# Fitting a minibinder to a Chloroflexota ATP-binding protein

An arginine stands out from a largely hydrophobic helix face on this ATP-binding protein from an unclassified Chloroflexota bacterium. Beside the helix runs a strand that can pair with a binder's backbone.

Target, possibly one domain of the protein: MRASRSSGPSAHPGHAGHAGHGGPPAPVVGTYITEVKLPAIVDYILAAKRAAGALGLVVGFSLQEIDELNIAVTQACENAIAAANEQWGRGNGQLKLLFKTQPRRLEVEVRSVPPRAVEMQQAVRPARRAEAVDYESVGVNMIRLFVDELRYHRDQQTGIMRMRMVKYLIE

Starting 72-residue binder: MLIRARLYDENGEEIGPIIFPAEELSPGIAALIYDKEKGLYLFIKNGKRKAKRSDESLDEIIEEFKKFVKED

Nothing here is measured: the structures are predictions, and each swap is judged by the modelled interface. Swaps are always in the binder, and each trial is compared with the best design so far.

## The paired strands and their surroundings

What do A5L, I18P and A22E do in the binder's first two strands? They are predicted to be damaging. Binder Ala5 rests on target Val36 and binder Ile18 on target Thr34, but the variant has no reliable placement. Proline lacks a backbone NH and may disturb the strand.

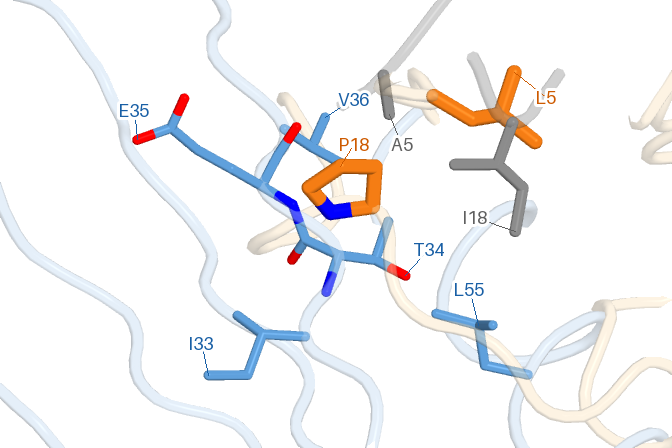
A5L and I18P on the earlier pose near target Thr34 and Val36, with old side chains gray, new ones orange and target residues blue. In every panel, a dashed line is a polar contact in that particular model; the text goes by what most predictions agree on, which may be fewer bonds.

How does F20W in strand 2 fare with the loop swaps N46L and G47N? The result is a predicted loss, with no dependable pose. Binder Phe20 fits against target Thr34, Ala51, Ala54 and Leu55, where tryptophan may be too bulky.

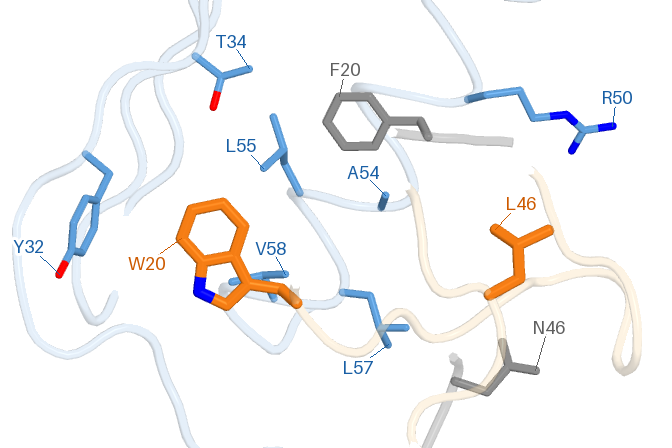
F20W and N46L on the earlier pose near target Ala54, Leu55 and Leu57.

What about K38L in a loop, with R49I and K52R in strand 5? These are predicted to be damaging. Of the original residues, only binder Arg49 steadily touches the target, at Pro25. Its removal may matter, but the new pose is too uncertain to tell.

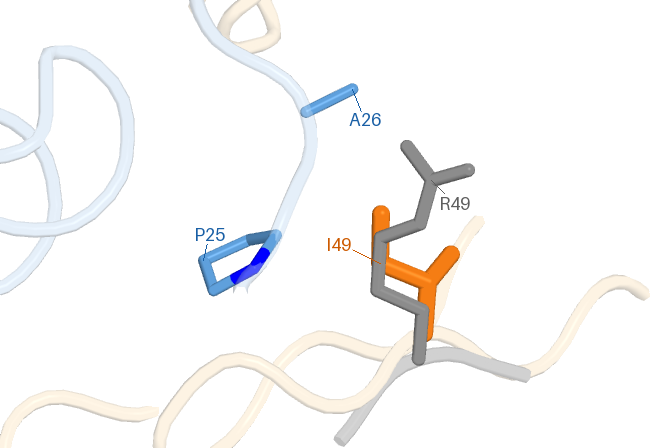
R49I on the earlier pose near target Pro25 and Ala26.

Where do Y8P, A30V and R49A lead? They give a predicted loss and unsettled docking. Binder Tyr8 pairs its backbone with target Ile33, which proline is poorly equipped to do, though Arg49 also disappears.

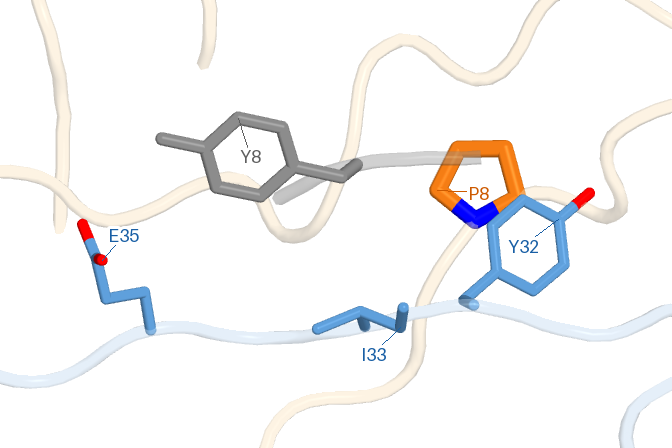
Y8P on the earlier pose near target Tyr32 and Ile33.

And A5V, Y8L and A30V? This set is also predicted to be damaging, without a trustworthy pose. Leucine can pair backbones, so the binder may miss the Tyr8 ring's packing on target Ile33, or either valine may crowd the interface.

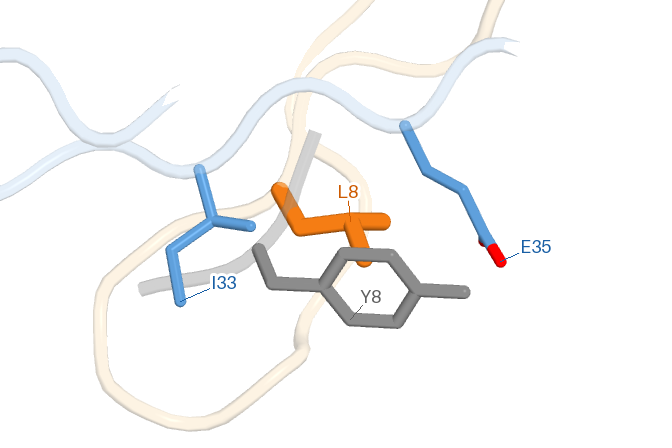
Y8L near target Ile33 and Glu35.

What follows from R6M, A22R and E23K? A loss is predicted, and the placement becomes unclear. Methionine cannot keep binder Arg6's salt bridge to target Glu35, and the other swaps add positive charge near target Arg50, which may repel it.

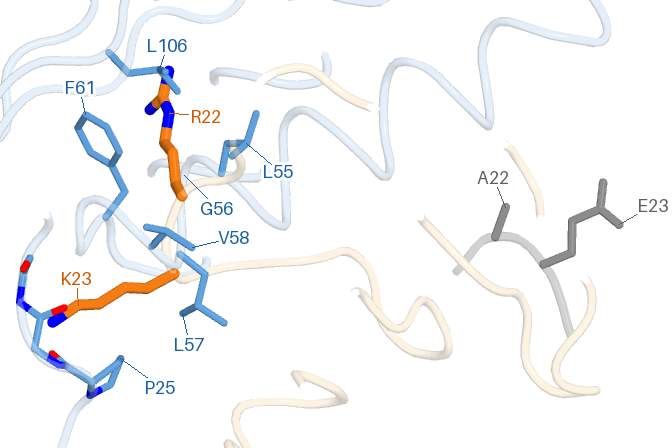
E23K and A22R on the earlier pose, with target Pro25, Leu55 and Leu57.

How do D9K, K45R and R49K compare? They are predicted to be damaging. Binder Asp9 and Lys45 only graze the target, and Arg49 keeps its charge as lysine. With no credible new pose, the contacts leave the cause open.

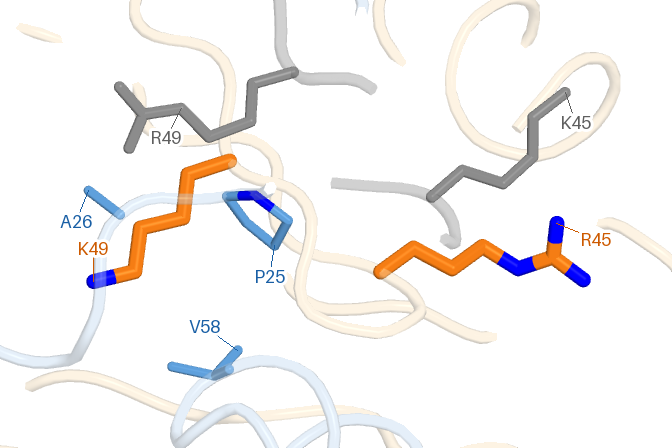
R49K and K45R on the earlier pose near target Pro25 and Val58.

## The helix face

What happens with A22V, I33L and L40V, in strands 2, 3 and 4? They are predicted to be advantageous and are carried forward. Binder Ala22 only brushes target Arg50, whereas valine packs against Leu46, Ala47 and Arg50 on the helix. The other new side chains make no steady contact, so this hydrophobic fit is the likeliest cause, though it is not tested alone.

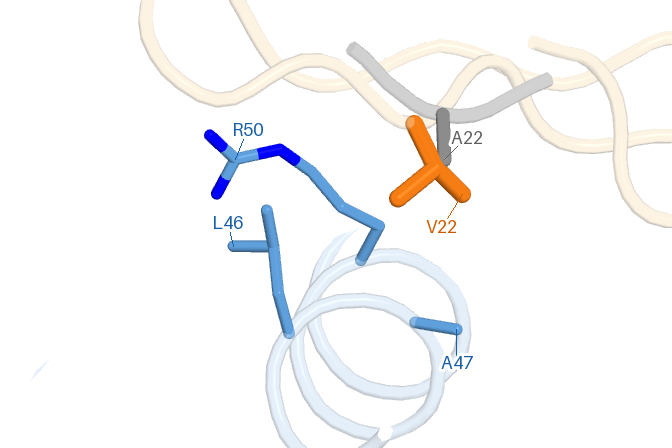
A22V near target Leu46, Ala47 and Arg50.

What of D9T, E23Y and A31R? They bring a large predicted loss and no convincing pose. Binder Ala31 lies by target Ala54, where a long, charged arginine may not fit. The backbone hydrogen bond from binder Glu23 to target Arg50 is also at stake.

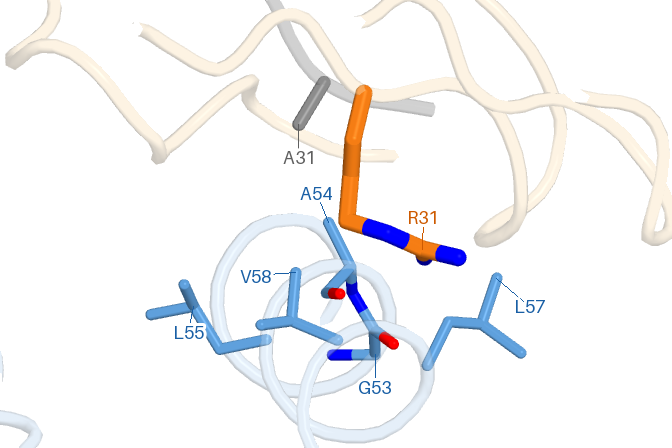
A31R on the earlier pose near target Ala54 and Leu57.

How does the binder respond to I3V, F20R and E23Q? The set is predicted to be very damaging, leaving the docking unresolved. Valine shortens binder Ile3, which meets target Ala47. Probably more serious, arginine puts a charge on the hydrophobic patch that binder Phe20 covers.

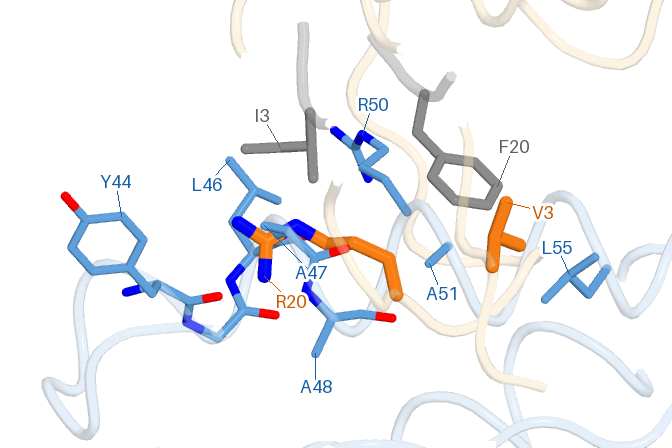
F20R and I3V on the earlier pose near target Ala47, Arg50 and Ala51.

What comes of P21D, V22E and I29S? A large loss is predicted, with no reliable pose. Binder Val22 and Ile29 both pack on the helix, the latter at target Gly53, Ala54 and Leu57. Polar replacements plausibly give up that packing.

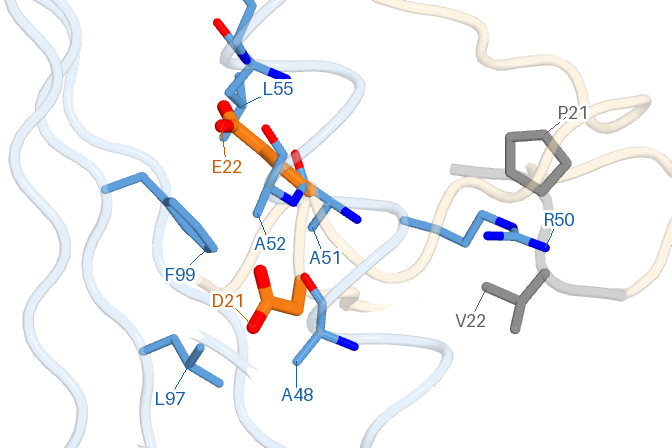
V22E and P21D on the earlier pose near target Arg50 and Ala51.

What do K45F, N46L and R53N do around strands 4 and 5? They are predicted to be very damaging, and the placement is uncertain. Of the residues replaced, only binder Asn46 even grazes the target, at Leu57, so contacts do not explain this.

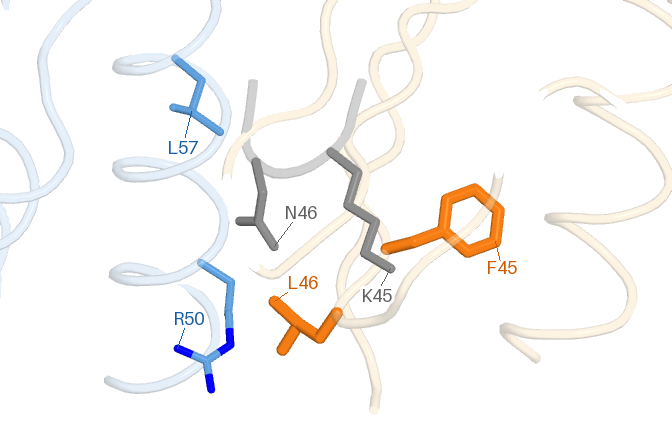
N46L and K45F on the earlier pose near target Arg50 and Leu57.

How about the hydrophobic swaps F20W, E24V and I29L? They give a large predicted loss without a dependable pose. Binder Glu24 leans on target Leu46, while Phe20 and Ile29 cover the helix further along. Shape may count here as well as hydrophobicity.

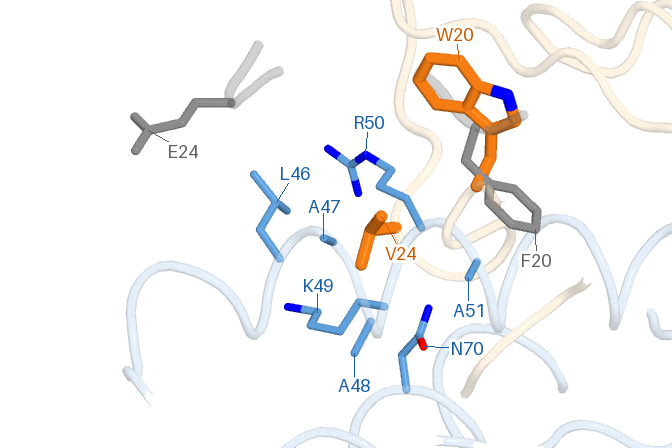
F20W and E24V on the earlier pose near target Leu46, Arg50 and Ala51.

## The loops and the sheet

What is the effect of E23D and G28T in a loop, with K70E in the binder's helix? This is a large predicted gain, and all are kept. Binder Asp23 retains the backbone hydrogen bond to target Arg50, Thr28 skims that arginine as glycine did, and Glu70 makes no steady contact. The pose shifts, and binder Ser26 gains a backbone hydrogen bond to Arg50, perhaps because the loop settles differently.

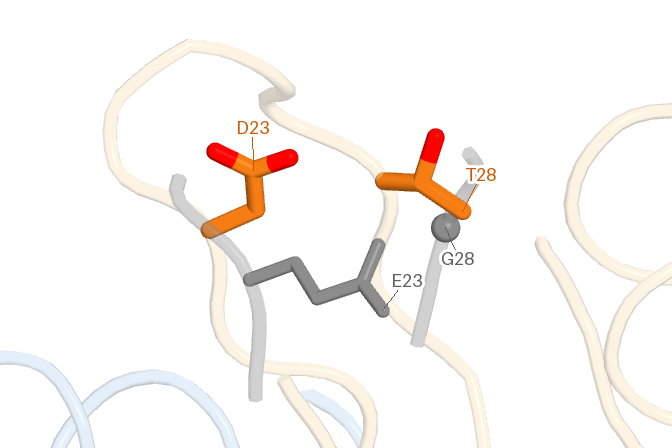
E23D and G28T, with no target residue close enough to draw.

What do P17V in strand 2 and the loop swaps L25E and N46D bring? They are predicted to be advantageous and are retained. Binder Asp46 packs on target Leu63 as asparagine did, and the others make no steady contact, so the benefit may come from another shift in pose. Binder Leu7 gains packing on target Tyr32, Glu10 a hydrogen bond to target Thr31, and Ile18 packing on target Ala54. Meanwhile binder Ile3 and Ala5 lose their packing, and Arg6 its backbone pairing.

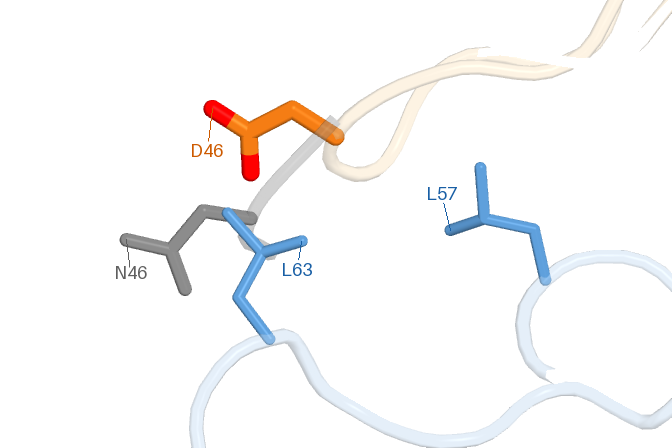
N46D near target Leu57 and Leu63.

What if I3V and P21E accompany the reversal L33I? The combination is predicted to be very damaging. Binder Leu33 by now packs on target Tyr32 and Val58, whereas isoleucine meets target Val28 instead; the other positions remain marginal. Binder Arg6 pairs again, but Glu10 loses its hydrogen bond and Leu7 and Ile18 trade away packing. The branching at position 33 may matter.

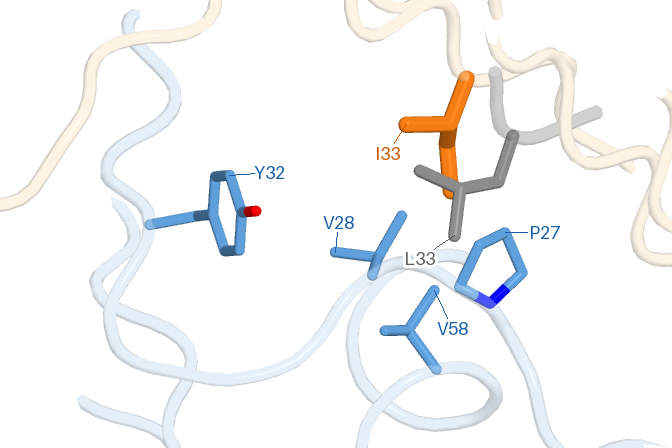
L33I near target Val28, Tyr32 and Val58.

How do L7F, P27M and L42M fare? They amount to a predicted loss. Binder Phe7 packs on target Tyr32 and Thr34 as leucine did, Met27 still only grazes target Arg50, and Met42 reaches target Pro27. However, binder Leu33 and Asp35 lose their packing and hydrogen bond, respectively, with target Tyr32, and Glu10 its bond to target Thr31. The larger ring may crowd this corner.

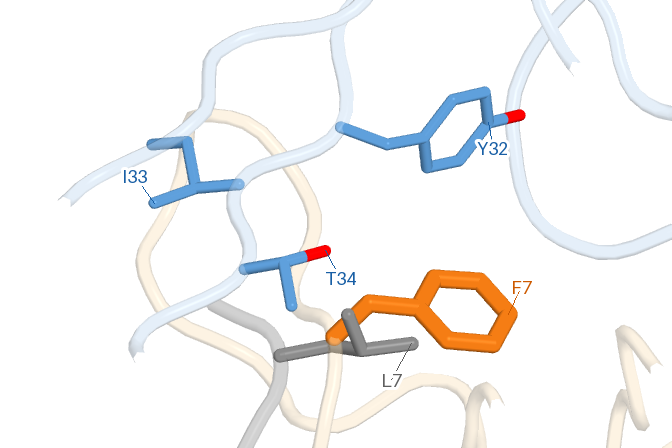
L7F near target Tyr32 and Thr34.

What results from Y8S, F20Q and I29M? The predicted loss is large, with no trustworthy pose. Binder Tyr8 pairs with target Ile33, while Phe20 and Ile29 both press on target Arg50 and its neighbours. Polar glutamine and flexible methionine probably suit that surface less well.

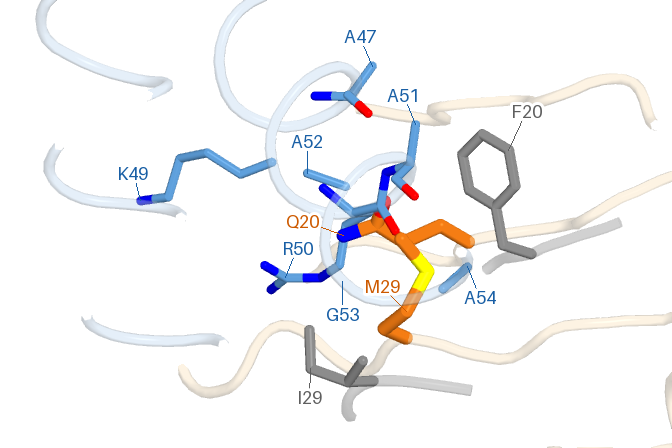
I29M and F20Q on the earlier pose near target Arg50, Gly53 and Ala54.

## What the target wants

The best design overall carries A22V, I33L, L40V, E23D, G28T, K70E, P17V, L25E and N46D. It is a large predicted gain over the start, with a confidently modelled interface.

Its sequence: MLIRARLYDENGEEIGVIIFPVDEESPTIAALLYDKEKGVYLFIKDGKRKAKRSDESLDEIIEEFKKFVEED

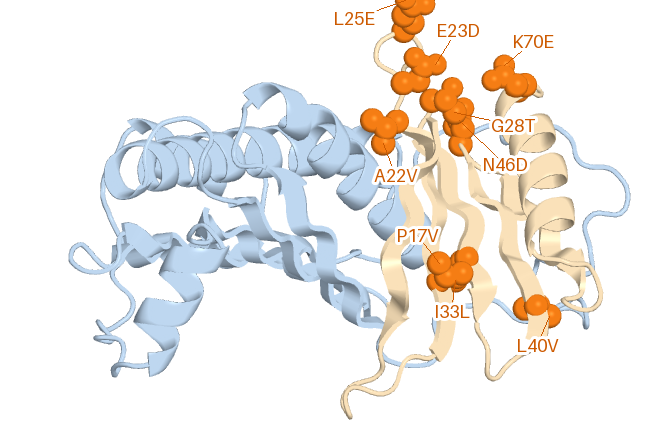
The final complex, with the target pale blue, the binder pale orange and side chains changed from the start as orange spheres.

The predictions favor hydrophobic cover for the target's helix from Leu46 to Val58: aromatic Phe20, compact Val22, branched Ile18, Ile29 and Ile44, and small Ala31 in the binder. Target Arg50 takes packing along its side chain and a hydrogen bond from the backbone of binder Ser26.

At the target's strand, they favor binder Tyr8 pairing with Ile33, and acidic binder Glu10 and Asp35 bonding to Thr31 and Tyr32. Binder Leu7, Ile15 and Leu33 surround that tyrosine, while binder Arg49 bonds to the backbone of target Leu57 and Val58.

They disfavor new prolines in the binder's strands, charge at positions 20, 22 and 31, and replacing binder Tyr8, Phe20, Ile29 or Arg49. Every swap comes with others, so these preferences remain inferences.